# Reading an Interface on Rorf147, One Substitution at a Time

The target is the Rorf147 protein; the chain used here may be one domain of it. The binder is a 69-residue miniprotein made of two helices joined by a loop. Whether a substitution helps or hurts is judged by computation, from how a structure prediction model rates the modelled interface; nothing here is measured.

Target sequence: MKQVRDMDYSSLFPEVDEKKTIANVKRFLSVELPRMERVSHQDITCLKSPVVSDLPKAPASDNKAETTIYRKLYAEQVVWRTSEAIDGCDHISQVLLKRLFADKSAIYDYQLMNELGYGNDRYYFYKNRACLQFADTYLLDDLHTYL

Starting binder sequence: QGAARRIWRELRELRAELREAFRKLKAIIKNPKNRNYKELKKLIQMIEELSKRGKEVLKARRELWRAAQ

Folding the sequences together gives this model.
């Protein structure tokens, strides 16, 4: 608390509606990320190096084929930047975010709570913090809602 | 600390640049008649470069938080 007062976190960052921000992050990771993985044909747990060289040398003459390529490139950016944002969180946040949203074998909160040995209050404190950290580390879009 | 303020300001600026680049990318995808594939490649390269800078700034922020505990 004493060192936190000297570096008042809230005065350095705009006030956020934490509840709505957490909801935005959950929606993004549970709905948008899987959709982007399907469009890009990527698995966030098995990413390869980004490949800019896959762009055509010249614009495609078929607008539908060109649109498909551009959508794939967009989705690749979303998936890569999501992976990087998760990696930018602290260790426990990475564990929570990966186990809840990235792994193919979906896991429920109660199962992960048991795996970590956390009680209910501790588990949801860290889960909520993980979502807030993700909103801070994901830079392609602002998932915060502000007061 | 002055370091915390600089990190916050840099993150704000970086996020604004990334969001603008990403908005332009979305616009290119949605408007086939106005597409510029050279601009698309430039935007993707810019997003990747800004993301690299973002990871460095976020690393510095984590180090600052650790030192404050």
């Amino acid at each position: 608390m004493k060192q936190v007062r000297d570096m008042d976190y809230s005065s350095l960052f705009p006030e956020v509606d934490e509840k709505k921000t957490i909801a935005n992050v959950k929606r993004f990771l549970s709905v948008e990320l899987p959709r982007m993985e399907r469009v890009s044909h990527q698995d966030i747990t098995c990413l390869k190096s980004p490949v800019v060289s896959d762009l055509p040398k010249a614009p495609a003459s078929d607008n539908k084929a060109e649109t498909t390529i551009y959508r794939k490139l967009y989705a690749e950016q979303v998936v890569w930047r999501t992976s990087e944002a998760i990696d930018g969180c602290d260790h426990i946040s990475q564990v929570l975010l990966k186990r809840l949203f990235a792994d193919k074998s979906a896991i429920y909160d109660y199962q992960l709570m048991n795996e970590l040995g956390y009680g209910n209050d501790r588990y949801y404190f860290y889960k909520n913090r993980a979502c807030l950290q993700f909103a801070d580390t994901y830079l392609l879009d602002d998932l915060h809602t502000y007061l | 600390q002055g370091a915390a303020r600089r990190i916050w300001r840099e993150l704000r600026e970086l996020r604004a640049e990334l969001r603008e680049a990403f908005r332009k990318l979305k616009a290119i995808i949605k408007n086939p008649k106005n597409r510029n594939y050279k601009e698309l490649k430039k935007l993707i390269q810019m997003i990747e470069e800004l993301s690299k800078r973002g990871k460095e700034v976020l690393k510095a922020r984590r180090e600052l938080w650790r030192a404050a505990q």

The site on the target combines greasy, aromatic and charged surfaces. One long helix presents Y70, R71, Y74, Q77, V78, R81 and E84. Beside it lie two loop regions, F13–P14 and L55–P59, and a stretch from Q133 to D142 that mixes acids with L139 and L140. Binder helix 1 runs from W8 through R15 and F22 to I29. R35 sits in the loop, and helix 2 carries Y37, I44, E48, S51 and R61. The starting binder is the first parent sequence, and each trial is compared with the parent of its moment.

## Helix 1 beside Y74 and the 136–142 stretch

The first trial makes the substitution F22L. In the parent sequence, F22 on helix 1 packs against the target's Y74, V78 and L140. Does the F22L variant retain less predicted affinity for the target than the parent?

Yes, it is predicted to retain less. L22 still meets Y74 and L140 but no longer V78. Leucine is shorter than phenylalanine, so reduced reach is a likely reason. The parent stays as it was.

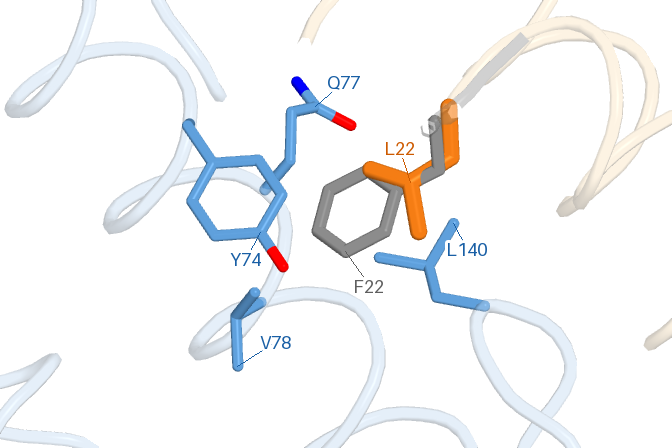
Close-up of F22L, with the old side chain in gray, the new one in orange and the target's Y74, Q77, V78 and L140 in blue. Dashes in these pictures mark polar contacts in a single prediction; only those that persist from model to model count as bonds in the text.

Trial 2 joins Q1M to R15Y. Q1, at the start of the chain, touches the target's M7. The side chain of R15, on helix 1, hydrogen-bonds to the backbone of the target's D136 and Y138 and lies against D142. Does this pair reduce predicted binding?

Yes, the model expects weaker binding. M1 has no lasting contact with the target, and Y15 rests only on L139. Losing arginine's positive charge beside acidic residues may be the cost, though the two substitutions are not separated. Neither is kept.

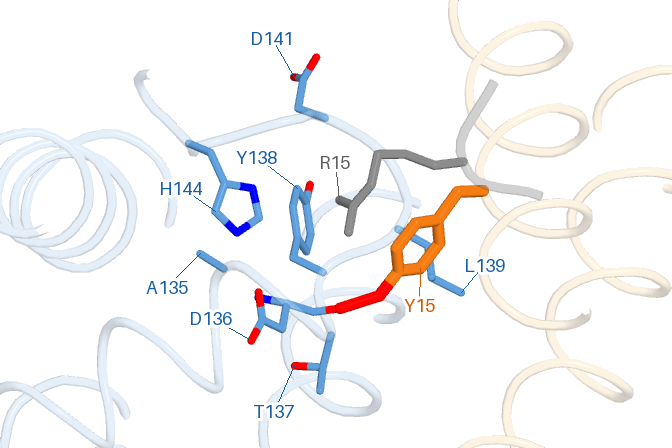
Close-up of R15Y, with the target's A135, D136, T137, Y138, L139, D141 and H144.

## The middle of helix 2, near Q77 and R81

Trial 3 is I47E. I47, midway along helix 2, only grazes the target's Q77, R81 and L140. Compared with the parent sequence, is the I47E version predicted to improve binding?

No, predicted binding declines. The model does not settle on a position for E47, so contacts cannot explain the result. Putting a charge where a greasy side chain sat is one possible cost. I47 stays.

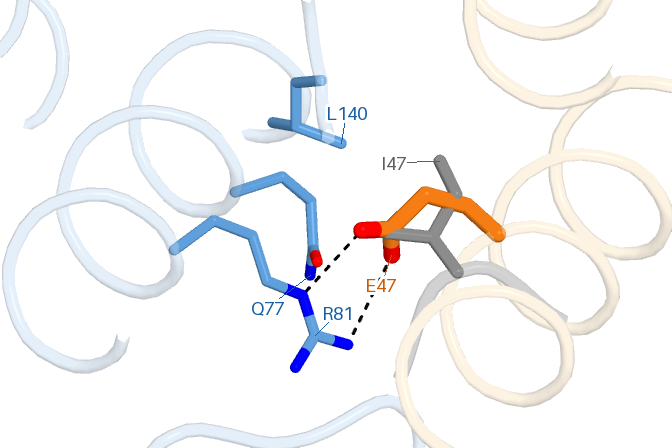
Close-up of I47E, with the target's Q77, R81 and L140.

Trial 4 combines L14F with E48D. L14, on helix 1, makes no steady contact with the target, while E48, on helix 2, hydrogen-bonds to the target's Q77. True or false: this pair would boost the binder's predicted affinity?

False; predicted affinity goes down. D48 does gain a salt bridge with the target's R81, and F14 still touches nothing on the target. But the whole binder shifts in the model: R15 loses its hydrogen bond to the Y138 backbone and its contact with D142, and R62 leaves G88. The new salt bridge apparently does not make up for that shift, and which substitution causes it is unclear. The parent is unchanged.

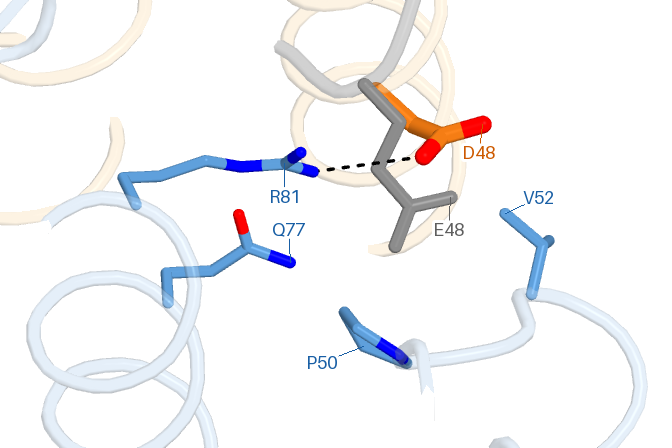
Close-up of E48D, with the target's P50, V52, Q77 and R81.

## Both helices along Y70, Y74 and Q77

Trial 5 returns to position 22 with F22M. The parent's F22 still packs against the target's Y74, V78 and L140. Does the F22M variant retain less predicted affinity than the parent?

No, it is predicted to hold far more. M22 meets Y74, Q77 and L140, and the binder's I47 now packs against Q77 as well, while I44 lets go of L73. Like leucine, methionine gives up V78, so that loss alone cannot explain leucine's poor result. Methionine's longer, flexible chain is the likelier difference. F22M is carried forward, and the parent sequence now has M22.

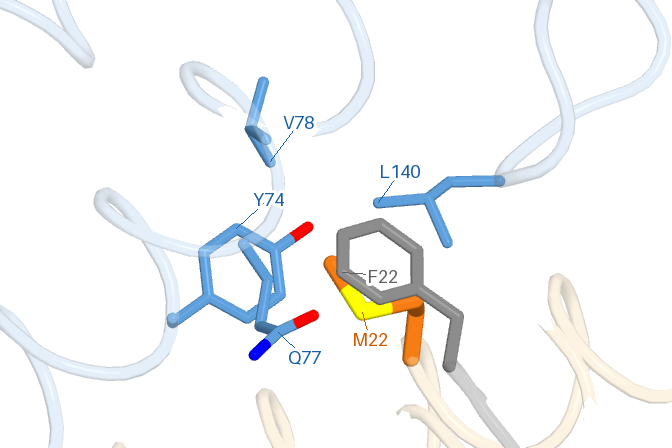
Close-up of F22M, with the target's Y74, Q77, V78 and L140.

Trial 6 pairs I29V with E48T. I29, near the end of helix 1, packs against the target's Y70, R71 and Y74; in the new parent, E48 only skims Q77 and R81. Does the pair reduce predicted binding?

No, predicted binding holds at about the same level. V29, one carbon smaller, keeps Y70 and R71 but loses Y74. T48 gains a hydrogen bond to R81. Elsewhere, R15 adds a hydrogen bond to the A135 backbone but leaves D141, and I28 reaches Y70. Small losses and gains may simply cancel. Neither substitution is kept.

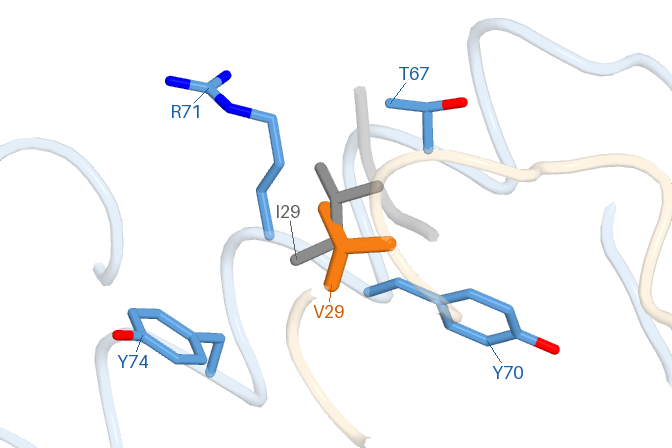
Close-up of I29V, with the target's T67, Y70, R71 and Y74.

Trial 7 makes Y37L and I47H together. Y37, at the start of helix 2, packs against the target's L55 and P56, and its side chain hydrogen-bonds to the P56 backbone. I47 lies against Q77. Is this version predicted to bind better than the parent?

No, predicted binding declines. L37 has no steady contact with the target, and H47 only brushes Q77 and R81. R15 also loses D141 and D142, and S51 loses R81, while I28 gains Y70. Leucine has no hydroxyl with which to replace tyrosine's hydrogen bond, a probable part of the cost, but I47H may share the blame. Y37 and I47 remain.

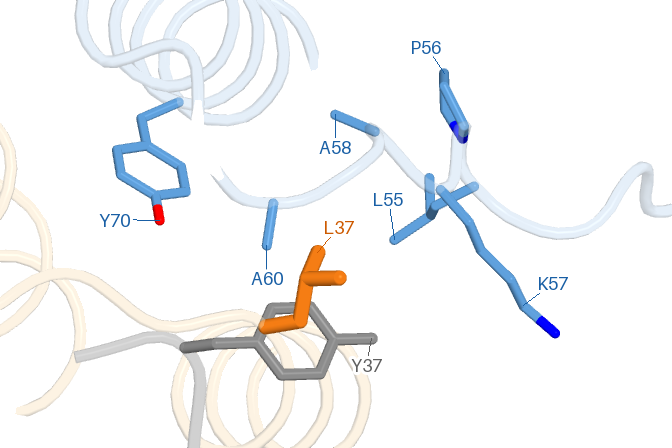
Close-up of Y37L, with the target's L55, P56, K57, A58, A60 and Y70.

## The two ends of the binder

Trial 8 is R62H, late in helix 2, where R62 makes only slight contact with the target's G88. True or false: R62H would boost predicted affinity?

False; predicted affinity stays about level. H62 has no steady contact with the target. So little is touched beforehand that there is probably little to lose. R62 stays.

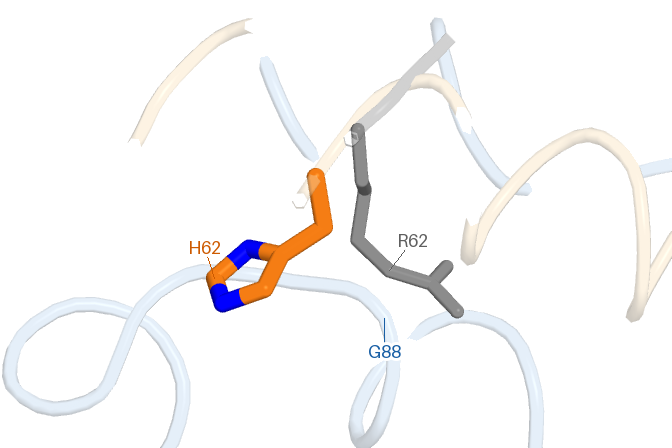
Close-up of R62H, with the target's G88.

Trial 9 brings W8Q and L18I, both on helix 1. W8 packs against the target's F13 and P14, and L18 against L139 and L140. Does the double variant retain less predicted affinity than the parent?

No, it is predicted to retain about the same. Q8 loses its contact altogether, while I18, equal in size to leucine and just as greasy, keeps both of its own. R15 loses its hydrogen bond to the Y138 backbone and its contacts with D141 and D142, but I28 gains Y70 and I44 gains L73. The W8 contact may contribute little, though the pairing leaves room for doubt. The parent stands.

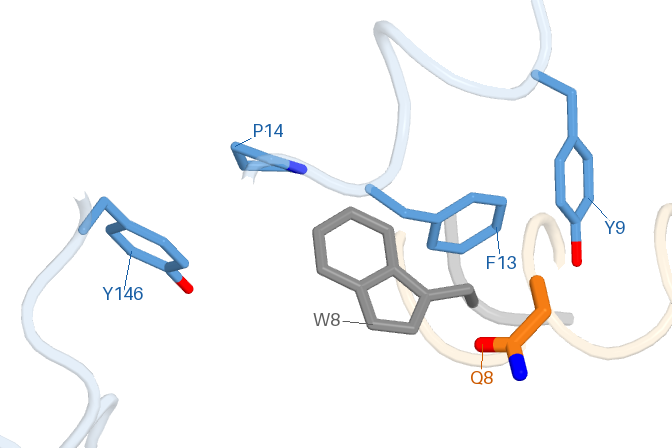
Close-up of W8Q, with the target's Y9, F13, P14 and Y146.

Trial 10 substitutes phenylalanine for both tryptophans, W8F and W65F. W8 sits against the target's F13 and P14; W65, near the end of helix 2, has no steady contact with the target. Does this reduce predicted binding?

No, predicted binding is about unchanged. F8 keeps F13 and P14, F65 finds Y9, and I28 reaches Y70. Phenylalanine is smaller but still aromatic, which may be why the F13–P14 contact survives. Since Q8 also came out level, that contact does not look decisive. Neither substitution is kept.

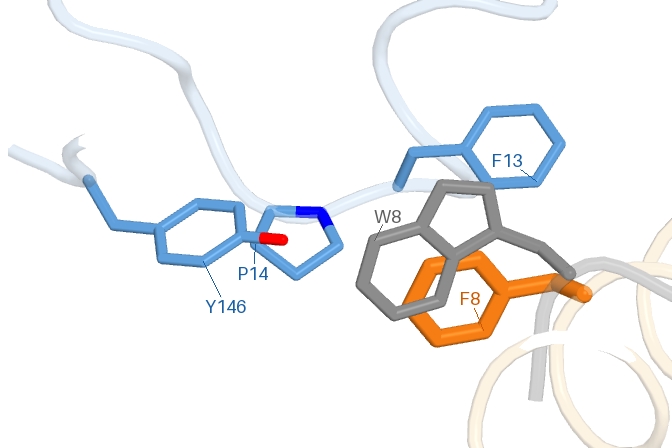
Close-up of W8F, with the target's F13, P14 and Y146.

## From L55 across Y70 to D141

Trial 11 is I44V. I44, on helix 2, lightly touches the target's L55. Is the I44V version predicted to improve on the parent?

No, the two are predicted to be about on a par. V44 makes similarly light contact with V52 and L55. Both side chains are greasy and close in size, so little probably changes. I44 stays.

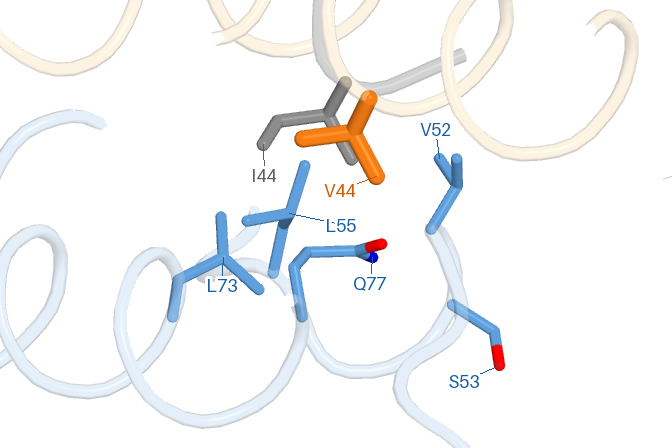
Close-up of I44V, with the target's V52, S53, L55, L73 and Q77.

Trial 12 combines I29N with R35T. I29 packs against the target's Y70, R71 and Y74. R35, in the loop, forms a salt bridge with E66, hydrogen-bonds to T67 and lies against T67 and Y70. True or false: the pair would boost predicted affinity?

False; predicted affinity stays about level. N29 keeps Y70 and R71 and adds a hydrogen bond to the R71 backbone, while T35 keeps only Y70. R15 gains the A135 backbone and leaves D141, and I28 gains Y70. The new hydrogen bonds may offset the lost salt bridge, but the pair cannot show this. The parent is unchanged.

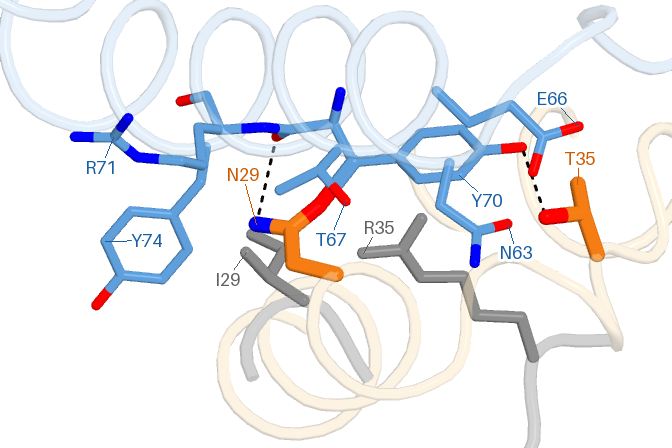
Close-up of I29N and R35T, with the target's N63, E66, T67, Y70, R71 and Y74.

Trial 13 makes R19H and K55R. R19, on helix 1, packs against the target's D141 and forms a salt bridge with it; K55, on helix 2, does the same with E84. Does this variant retain less predicted affinity than the parent?

No, it is predicted to hold more. H19 keeps D141 through packing and a hydrogen bond. R55 keeps its salt bridge and packing with E84, despite sitting near the like-charged R81. Nearby, L11 now packs against L139, and R61 hydrogen-bonds to the G88 backbone and meets T137. Those neighboring contacts may account for the gain, which cannot be assigned to either substitution. Both are carried forward, so the parent sequence now has H19, M22 and R55.

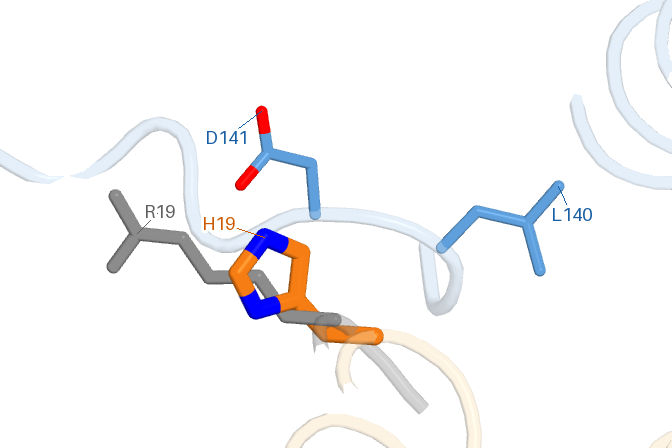
Close-up of R19H, with the target's L140 and D141.

## The outer face of helix 1 and the L55–Y70 strip

Trial 14 is R12Q. R12, on helix 1, has no steady contact with the target. Does R12Q reduce predicted binding?

No, predicted binding holds about level. Q12 just reaches Y146, and R35 loses its packing against T67. With no contact to give up, a small effect is unsurprising. R12 stays.

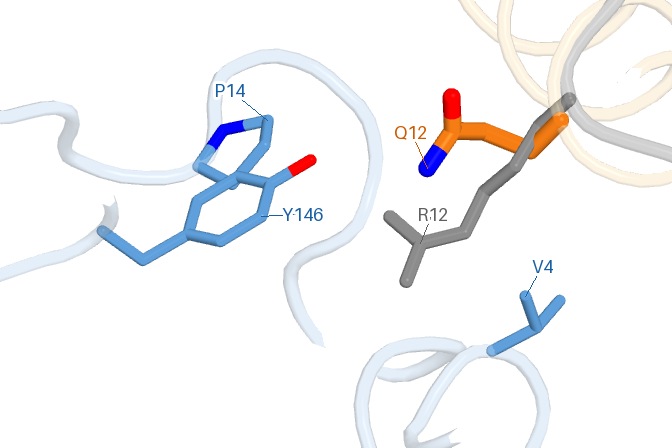
Close-up of R12Q, with the target's V4, P14 and Y146.

Trial 15 joins L11A to L40F. L11, on helix 1, packs against the target's L139; L40, on helix 2, packs against Y70. Is this version predicted to bind better than the parent?

No, predicted binding declines. F40 keeps Y70 and adds L73, and Y37 also meets Y70. A11, however, hardly reaches L139, and R61 trades G88 and T137 for D136. Alanine's small size may be the cost, but L40F is not cleared. Both leucines stay.

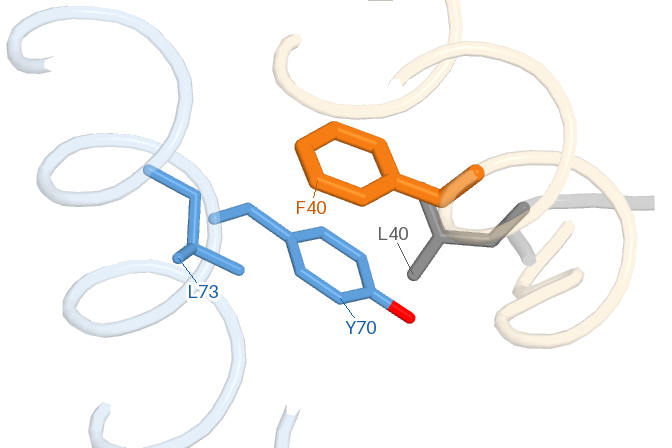
Close-up of L40F, with the target's Y70 and L73.

Trial 16 is I44L. In the current parent, I44 packs against the target's L55. True or false: I44L would boost predicted affinity?

False; predicted affinity stays about level. L44 packs against L55 just as I44 does. The two side chains are equally large and greasy, which probably explains the tie. I44 stays.

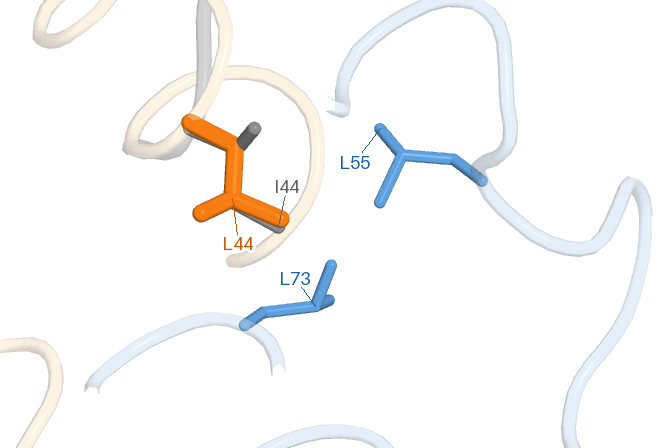
Close-up of I44L, with the target's L55 and L73.

Trial 17 introduces two glutamates, R5E and W65E. R5, on helix 1, lies against the target's L12, and W65 has no steady contact with the target. Does the variant retain less predicted affinity than the parent?

Yes, it is predicted to retain far less. E5 still lies against L12 and E65 touches nothing, but L11 loses L139 and R61 loses T137. These changes look too small to explain so large a drop. Added negative charge facing an acid-rich site is a plausible cause, though the two glutamates are not separated. Neither is kept.

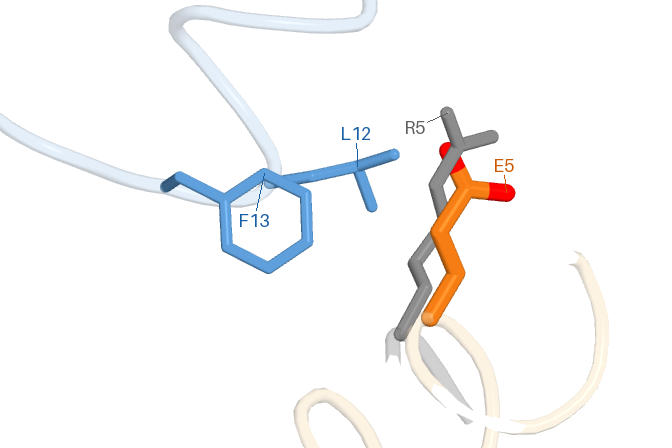
Close-up of R5E, with the target's L12 and F13.

## The finished interface

The best design overall is the parent that emerged from trial 13. It differs from the starting binder by R19H, F22M and K55R, and is predicted to bind far better.

Final binder sequence: QGAARRIWRELRELRAELHEAMRKLKAIIKNPKNRNYKELKKLIQMIEELSKRGREVLKARRELWRAAQ

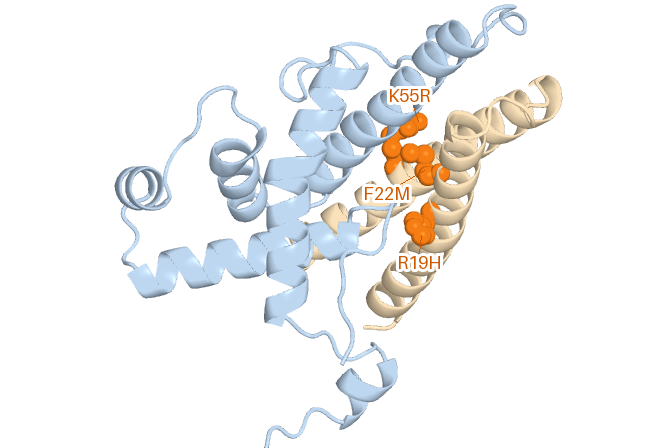
The whole final complex, with the target in pale blue, the binder in pale orange and the side chains that differ from the start as orange spheres.

## What this target wants from a binder

The clearest lesson is at position 22, facing Y74, Q77 and L140. The predictions favor a long, flexible, greasy side chain there: methionine over phenylalanine, and phenylalanine over leucine.

Position 47, near Q77, is best left as isoleucine. Glutamate alone is predicted to hurt, and histidine appears in a pair that also declines. Position 44, by L55, accepts isoleucine, valine or leucine equally.

Other lessons rest on paired substitutions and are less certain. The predictions favor keeping R15, which reaches the backbone of the 135–138 stretch; Y37, which hydrogen-bonds to the P56 backbone; and L11, which covers L139. Near the acids D141 and E84, histidine at 19 and arginine at 55 do well together.

Positions 12 and 62 tolerate the single changes tried. Positions 8, 29 and 35 also appear forgiving, though only in pairs. Above all, the predictions advise against adding glutamates at 5 and 65 together, even where local contacts seem undisturbed.